Biochemist: The target is a Bacillota homolog of stage 0 sporulation protein A, possibly just one domain of it.

Target sequence: MSLVDEQQILQGKHVLLAEDNDLNAEIAIMILEAMGLIVERVEDGIQCVAKMEQMPAKSYDLILMDVQMPHMDGYKATKTIRELSDEGKAHIPIVALTANAFEEDRKMAISKGMNDHIAKPIDVKKVEEVIISVLK

Starting binder: MREIREFLEEFREFFRRLLRRFIRSGNYEDAEEVYRALKEFLESYEDSPDPEVRDLAREFLDYLEFLRGFPDLSAQQFFLRFFAFVLQIFREAQ

The two are predicted to dock like this:
């Protein structure tokens, strides 16, 4: 069993990317699309919440959420999403994009209702591993 | 400029293909392979009829040689640092 076999889990999955920095977003989009993912970007937590409220359940398979965004940070956006009445939306996998790769950052993300974290700058191997793990 | 935008779009497509190849093969470890691929792509633009494209290709080649001064970079680190530099240059040119 190889990483190639696990990569099939990613094909055609829909990612909502909340990232306010255009350069970081373009890098993330290129990496994610190269893995076979379909990506939609929003620029802050408010837009992320609005998308989850507006779109039908299962429009997205996961959210990649930058935790430090203007207007509404990723932790507040996550709390709002977890409180949605539609359980299909409220339980969507959410992976934090954090400044550091420490286990404390992962524990913080989980304590705020997220499922895992990925440190910036984005590492292709780590992104692939975390997303496969969350989508299993 | 249209010529520069076309160059950027071709470069983005080249980056996507290169990255996909490395993901599918699992070969994130050979920075020399990444270097050769990027160098060959950029050298194909040194003869562009557009002098701005030629100047950019040279600037990108210079940065590529700068990155080779860091002998412990993984293929991924090499690729992503170079891609970020290219994107920054094109954002500033707008």
């Amino acid at each position: 069993m190889s990483l190639v076999d696990e990569q099939q889990i990613l094909q055609g999955k829909h990612v909502l990317l909340a990232e306010d920095n255009d350069l970081n977003a373009e890098i993330a989009i290129m990496i994610l699309e190269a893995m076979g993912l379909i990506v939609e970007r929003v620029e802050d937590g408010i837009q992320c919440v609005a998308k989850m409220e507006q779109m039908p359940a299962k429009s997205y398979d996961l959210i990649l959420m930058d935790v430090q965004m203007p207007h509404m940070d990723g932790y507040k956006a996550t709390k709002t999403i977890r409180e949605l009445s539609d359980e299909g939306k409220a339980h969507i996998p959410i992976v934090a994009l954090t400044a550091n790769a420490f286990e404390e950052d992962r524990k913080m993300a989980i304590s705020k209702g997220m499922n895992d974290h990925i440190a910036k700058p984005i590492d292709v191997k780590k992104v692939e591993e975390v997303i496969i793990s969350v989508l299993k | 400029m249209r010529e520069i935008r076309e160059f950027l779009e071709e470069f983005r497509e080249f980056f996507r293909r290169l990255l996909r190849r490395f993901i599918r093969s699992g070969n994130y470890e050979d920075a020399e392979e990444v270097y050769r691929a990027l160098k060959e792509f950029l050298e194909s633009y040194e003869d562009s009829p557009d002098p701005e494209v030629r100047d950019l290709a040279r600037e990108f080649l210079d940065y590529l040689e700068f990155l080779r001064g860091f002998p412990d970079l993984s293929a991924q680190q090499f690729f992503l640092r170079f891609f970020a530099f290219v994107l920054q240059i094109f954002r500033e040119a707008q």

Where is the site?

Structural biologist: It centres on a target helix carrying Leu23, Glu26, Ile27, Met30, Ile31 and Ala34, with Gln7, Asp123 and Val124 nearby. The binder's first and fourth helices face it. All structures and effects here are model predictions, plausible but unverified by measurement.

Biochemist: Each step mutates the parent, the best binder so far. True or false: Arg20 to Ile, Gln76 to Val and Leu87 to Arg would outperform it.

Structural biologist: False, predicted binding is far worse, with no reliable pose. In the parent, Arg20 rests on target Ala34, Gln76 hydrogen-bonds to target Asp123 and the Val124 backbone, and Leu87 lies against target Leu23 and Glu26. Valine's side chain cannot make those hydrogen bonds.

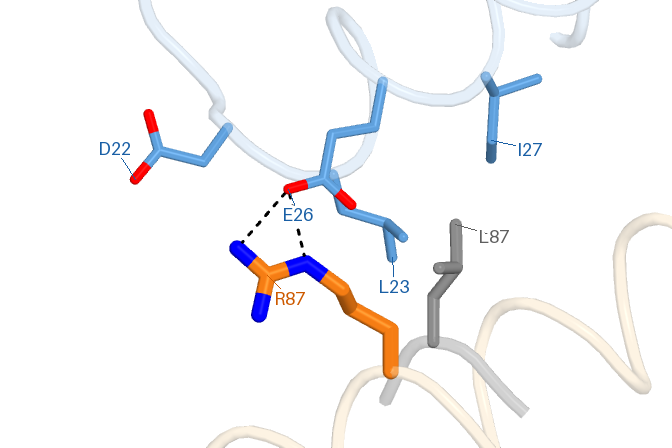
Leu87 to Arg near target Asp22, Leu23, Glu26 and Ile27, with the old side chain gray, the new orange and the target blue. These views use one predicted model apiece and draw its polar contacts as dashes; the text counts only contacts that most of the models share.

Biochemist: How would you describe the impact of Arg20 to Glu, Phe79 to Pro, Leu80 to Ala and Leu87 to Asp?

Structural biologist: Strongly negative, most likely. The placement becomes uncertain. Proline may disrupt the fourth helix, alanine shortens the side chain covering target Ile31, and aspartate could repel target Glu26.

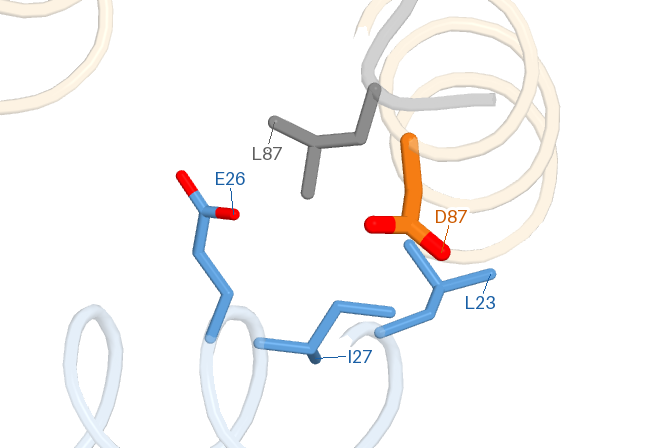
Leu87 to Asp, overlaid on the parent's pose, near target Leu23, Glu26 and Ile27.

Biochemist: Would Arg12 to Met, Phe83 to Thr and Arg91 to Lys hurt the binder's grip?

Structural biologist: Yes, they should weaken it. Arg12's salt bridge to target Glu26 disappears. Phe83 covered target Ile27 and Met30, whereas threonine only grazes Met30. Lys91 gains a salt bridge to target Asp22, and binder Leu87 reaches Ile27 and Met30, apparently without compensating.

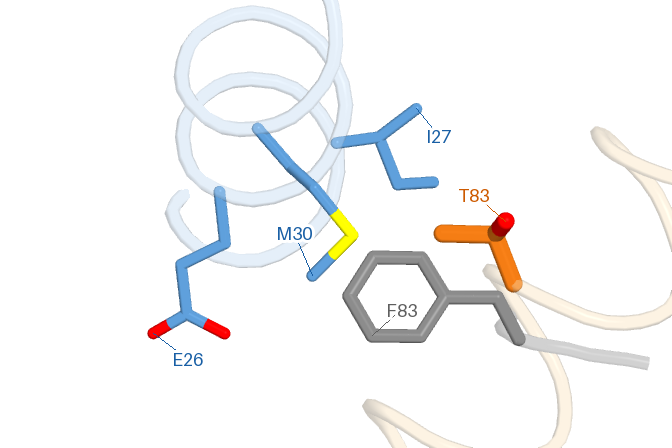
Phe83 to Thr near target Glu26, Ile27 and Met30.

Biochemist: Does binding survive Leu19 to Met, Ile23 to Val and Phe83 to Tyr intact?

Structural biologist: Yes, it is predicted to stay level, so the parent stays. On the target, Met19 keeps Met30 and Ala34 but trades Ile31 for Val124, while Val23 keeps Ala34 and trades Val124 for Met35. Tyrosine preserves the ring on Ile27 and Met30.

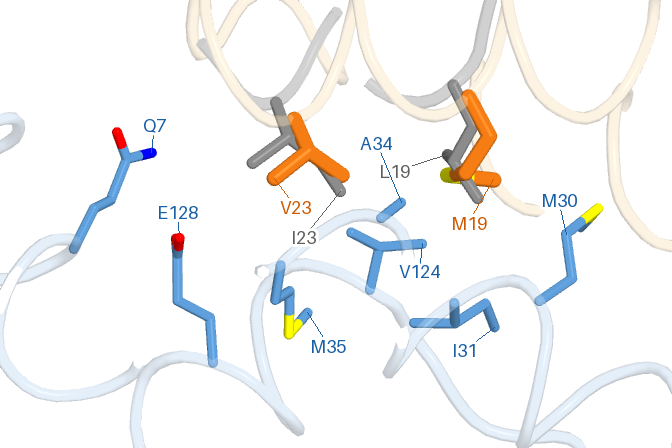
Ile23 to Val and Leu19 to Met near target Met30, Ile31, Ala34, Met35 and Val124.

Biochemist: True or false: Arg20 to Glu, Gln76 to Leu, Phe79 to Tyr and Leu80 to Ile would beat the parent.

Structural biologist: False, they are expected to fall far short, without a settled pose. Leucine lacks Gln76's hydrogen-bonding amide, and isoleucine's branching may fit target Ile31 differently.

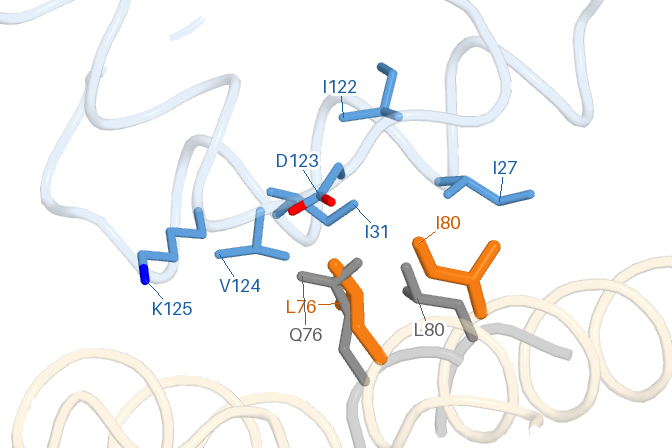
Gln76 to Leu and Leu80 to Ile near target Ile31, Asp123 and Val124.

Biochemist: What is the impact of Arg20 to Lys, Tyr28 to Leu and Gln76 to Asn?

Structural biologist: Very negative, most likely, and the docking is unclear. The loop residue Tyr28 lay against target Val124 and Lys125, and now loses its ring. Asparagine keeps Gln76's amide but may be too short to reach its partners.

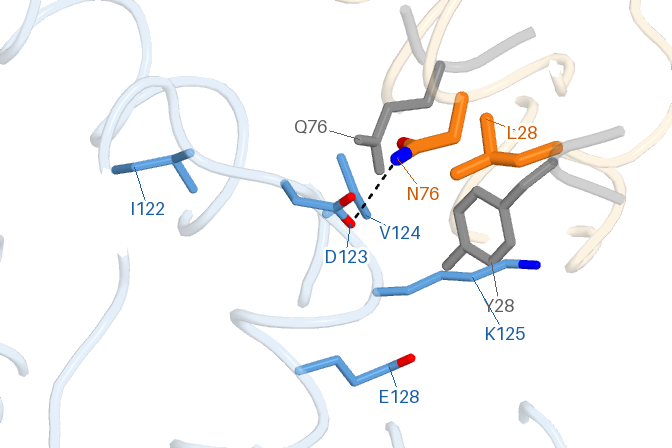
Gln76 to Asn and Tyr28 to Leu near target Asp123, Val124 and Lys125.

Biochemist: Would Arg16 to Lys, Tyr28 to Phe and Leu87 to Gln hurt the grip?

Structural biologist: No, predicted binding holds steady, and the parent is kept. Arg16 only brushed target Met30 and Glu33; lysine packs against the first and forms a salt bridge with the second. That may offset Phe28 losing target Lys125 and Gln87 loosening from target Leu23 and Glu26.

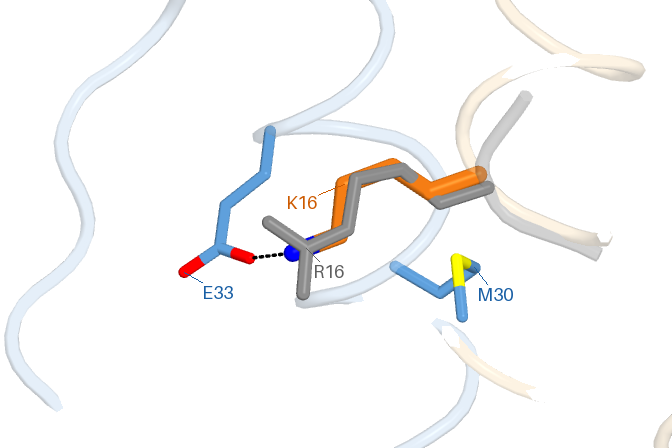
Arg16 to Lys near target Met30 and Glu33.

Biochemist: Does binding survive Tyr28 to Phe, Gln76 to Lys and Leu80 to Glu?

Structural biologist: No, it weakens sharply in the model, which finds no dependable pose. Phe28 was just tolerated, so suspicion falls on losing Gln76's amide and putting a charge against hydrophobic target Ile31.

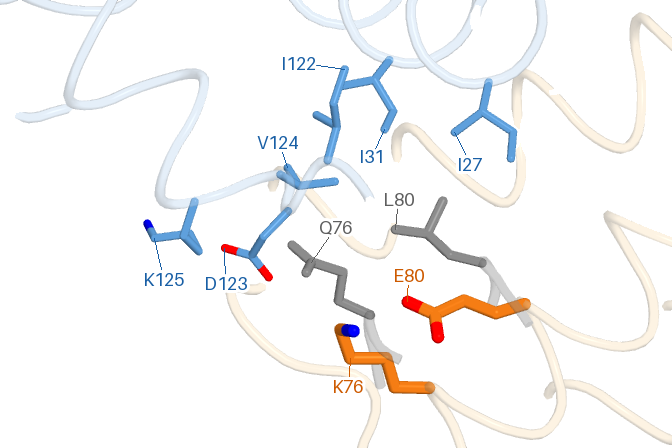
Gln76 to Lys and Leu80 to Glu near target Ile31, Asp123 and Val124.

Biochemist: True or false: Gln76 to Arg, Phe83 to Leu and Leu87 to Trp would outperform the parent.

Structural biologist: False, the prediction is much poorer and the pose unresolved. Arginine could pair with target Asp123 but may not fit as glutamine does. Leucine offers target Ile27 less surface, and tryptophan may crowd target Leu23.

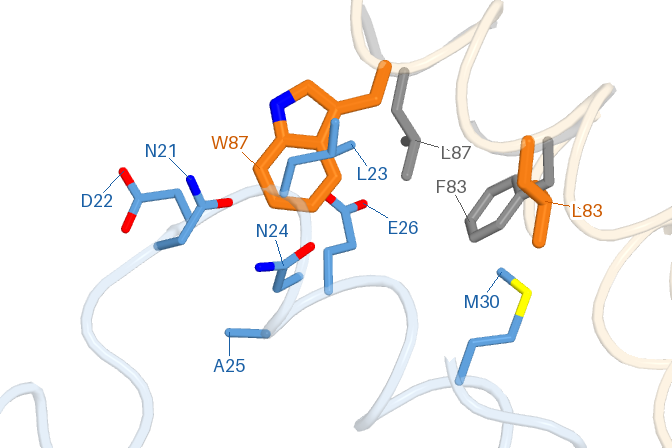
Leu87 to Trp and Phe83 to Leu, overlaid on the parent's pose, near target Leu23, Glu26 and Met30.

Biochemist: How would you rate Arg20, Leu87 and Arg91 all going to Glu?

Structural biologist: Strongly negative, most likely, with no clear binding arrangement. Positions 87 and 91 face target Glu26 and Asp22, so charge repulsion is plausible.

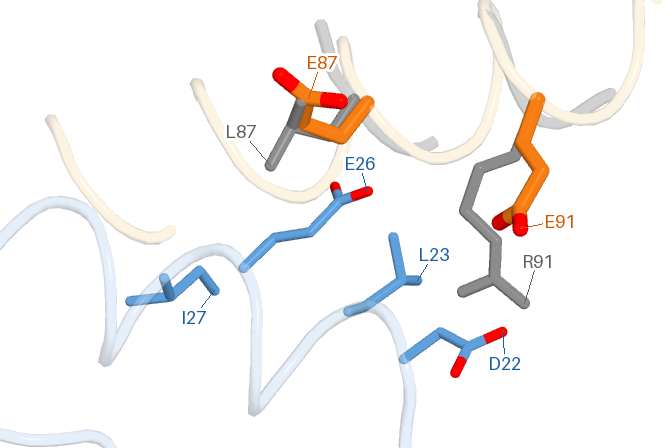
Leu87 to Glu and Arg91 to Glu near target Asp22, Leu23 and Glu26.

Biochemist: Would Arg24 to Ala, Gln76 to Met, Leu87 to Met and Arg91 to Lys hurt?

Structural biologist: Yes, they should weaken binding, and the pose is uncertain. Arg24 only skimmed target Gln7, so losing Gln76's hydrogen bonds seems a likelier cause.

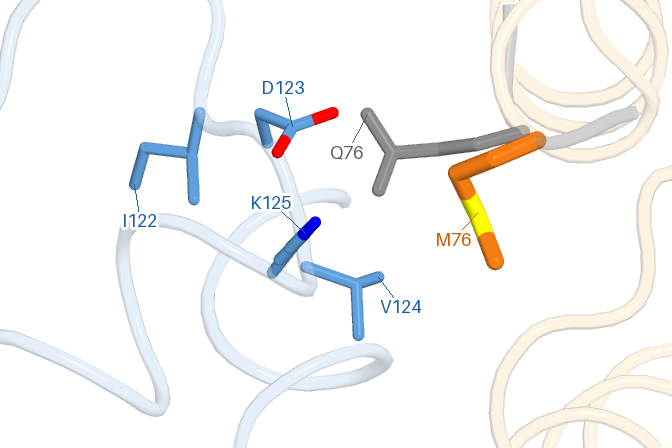
Gln76 to Met near target Asp123 and Val124.

Biochemist: Does binding come through Arg20 to Asp, Phe79 to Met and Leu80 to Ile intact?

Structural biologist: No, it is expected to weaken, with no trustworthy placement. Phe79 had no stable contact to lose, but the other mutations could disturb packing on target Ala34 and Ile31.

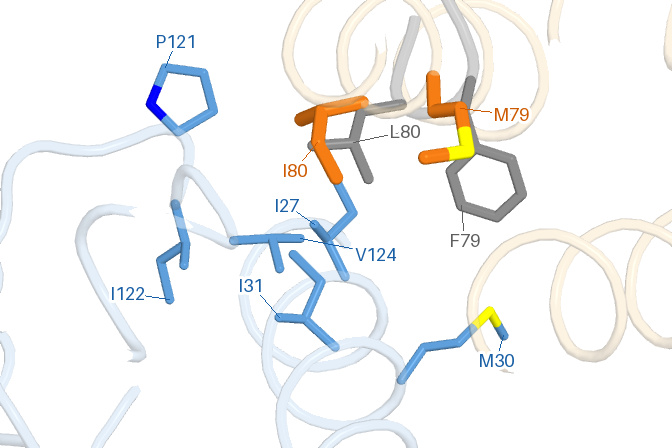
Leu80 to Ile and Phe79 to Met near target Ile27, Met30 and Ile31.

Biochemist: True or false: Tyr28 to Thr, Gln76 to Asn and Leu80 to Asp would bind better.

Structural biologist: False, far worse by prediction, and no pose is convincing. Two side chains beside target Val124 shrink, while aspartate brings a charge to target Ile31, where burying it would be costly.

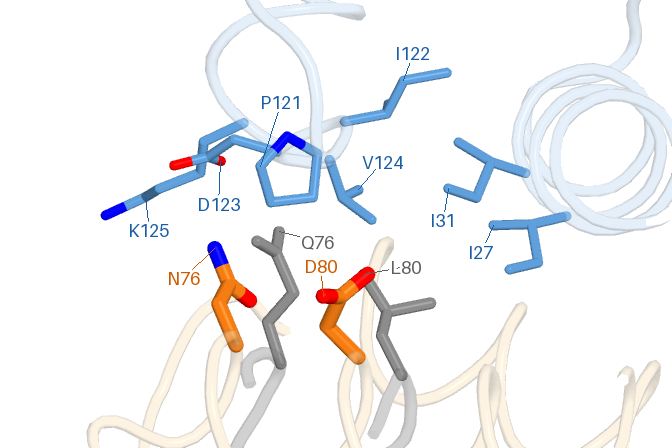
Gln76 to Asn and Leu80 to Asp, overlaid on the parent's pose, near target Ile31, Asp123 and Val124.

Biochemist: What is the effect of Gln76 to Asp, Phe79 to Ile and Phe83 to Glu?

Structural biologist: Heavily negative, most likely. The model cannot place the binder reliably. Asp76 may repel target Asp123, and Glu83 replaces the ring on target Ile27 and Met30 with a charge.

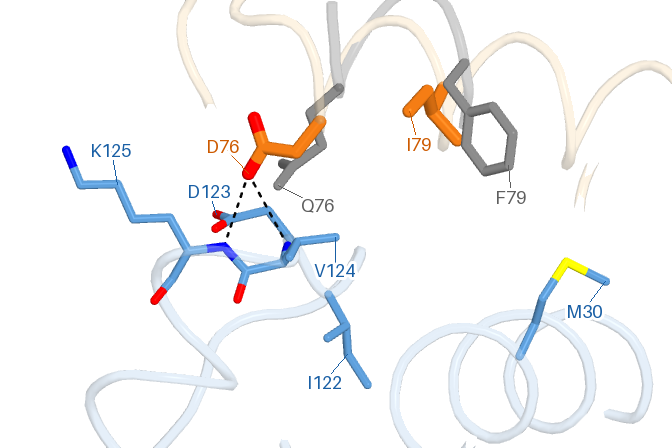
Gln76 to Asp and Phe79 to Ile near target Met30, Asp123 and Val124.

Biochemist: Would Phe15 to Met, Leu19 to Met, Ile23 to Val and Val86 to Tyr hurt the grip?

Structural biologist: No, they are predicted to improve it greatly, and this becomes the parent. Met19 retains target Met30, Ile31 and Ala34. Val23 trades target Val124 for Met35 and loses its backbone hydrogen bond to Gln7. Position 15 loosens from Met30 while binder Phe79 settles onto it, and Tyr86 makes no lasting target contact. Met19 and Val23 only tied earlier, alongside Tyr83, so repacking around Met30 may matter, but no mutation can be credited alone.

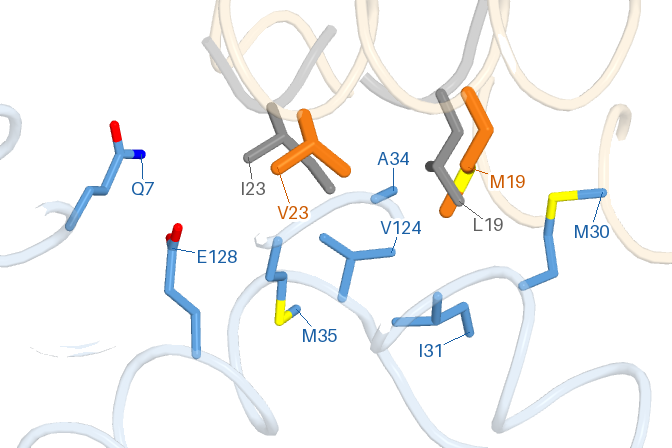
Ile23 to Val and Leu19 to Met near target Gln7, Met30, Ile31, Ala34 and Met35.

Biochemist: Does binding survive Arg16 to Ser, Tyr28 to His and Phe83 to Leu?

Structural biologist: No, computed binding drops steeply. Ser16 nearly leaves target Met30, His28 loses target Val124 and Lys125, and Leu83 loses target Ile27. Binder Phe79 and Leu80 also lose their packing. Arg20 gains target Ala34 and Leu87 gains Ile27, seemingly too little in return.

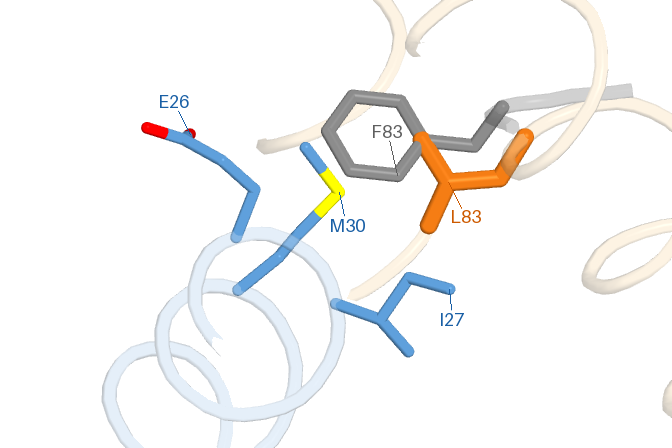
Phe83 to Leu near target Glu26, Ile27 and Met30.

Biochemist: True or false: Arg20 to Tyr, Phe83 to Lys and Arg91 to Gln would outperform the parent.

Structural biologist: False, they should do far worse, and the pose is doubtful. This parent's Arg20 hydrogen-bonds to the backbone of target Glu33, which tyrosine may not reproduce, and Lys83 puts a charge on the hydrophobic patch.

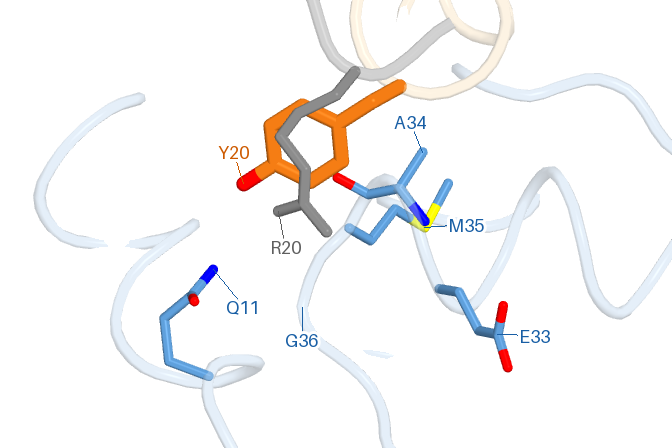
Arg20 to Tyr, overlaid on the parent's pose, near target Glu33, Ala34 and Met35.

Biochemist: How would you describe the impact of Phe11 to Leu, Ala75 to Gly and Glu92 to Ala?

Structural biologist: Positive, most likely, and this becomes the parent. None steadily touches the target before or after. Binder Arg20 now packs against target Ala34, but the contacts do not really explain the gain.

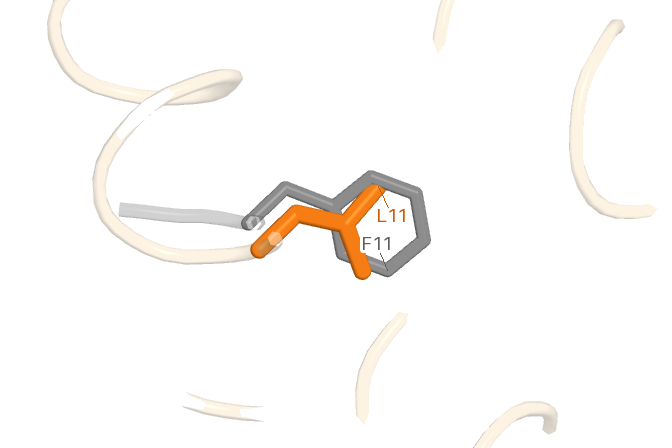
Phe11 to Leu, with no target residue close enough to draw.

Biochemist: Would Arg20 to Pro, Arg24 to Tyr, Phe83 to Asp and Leu87 to Gln hurt?

Structural biologist: Yes, severely by prediction, leaving no credible pose. Proline may break the first helix at target Ala34, and Asp83 removes the ring from target Ile27 and Met30.

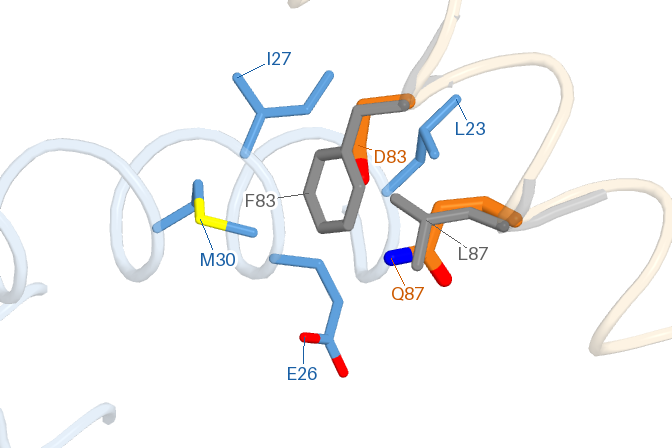
Phe83 to Asp and Leu87 to Gln, overlaid on the parent's pose, near target Leu23, Glu26, Ile27 and Met30.

Biochemist: Which design comes out best?

Structural biologist: The current parent, carrying Leu11, Met15, Met19, Val23, Gly75, Tyr86 and Ala92. It is predicted to bind far better than the start, with a confidently modelled interface in which Val23's backbone again hydrogen-bonds to target Gln7.

Final binder: MREIREFLEELREFMRRLMRRFVRSGNYEDAEEVYRALKEFLESYEDSPDPEVRDLAREFLDYLEFLRGFPDLSGQQFFLRFFAFYLQIFRAAQ

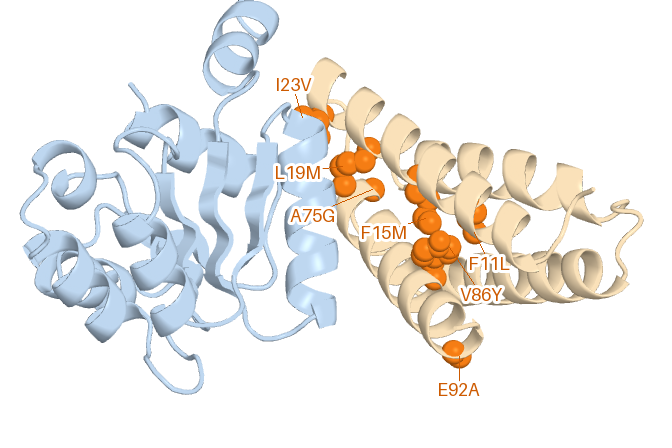
The final complex, with the target pale blue, the binder pale orange and side chains that differ from the start as orange spheres.

Biochemist: So what does this target want from a binder?

Structural biologist: The predictions favor hydrophobic cover for target Ile27, Met30, Ile31 and Ala34, supplied by binder Met19, Val23, Phe79, Leu80 and an aromatic ring at 83. Around that, they favor Gln76 hydrogen-bonding to target Asp123 and Val124, a ring at 28 against Val124, and Leu87 on target Leu23, though glutamine can be tolerated there. They also favor long basic side chains: Arg12 by target Glu26, Arg or Lys at 16, and Arg20 by target Ala34.

They disfavor charges at 80 or 83, acids facing target Asp22, Glu26 or Asp123, and proline in the contact helices. Every variant replacing Gln76 or Arg20 fares worse, but mutations always come in groups, so each position's role remains an inference.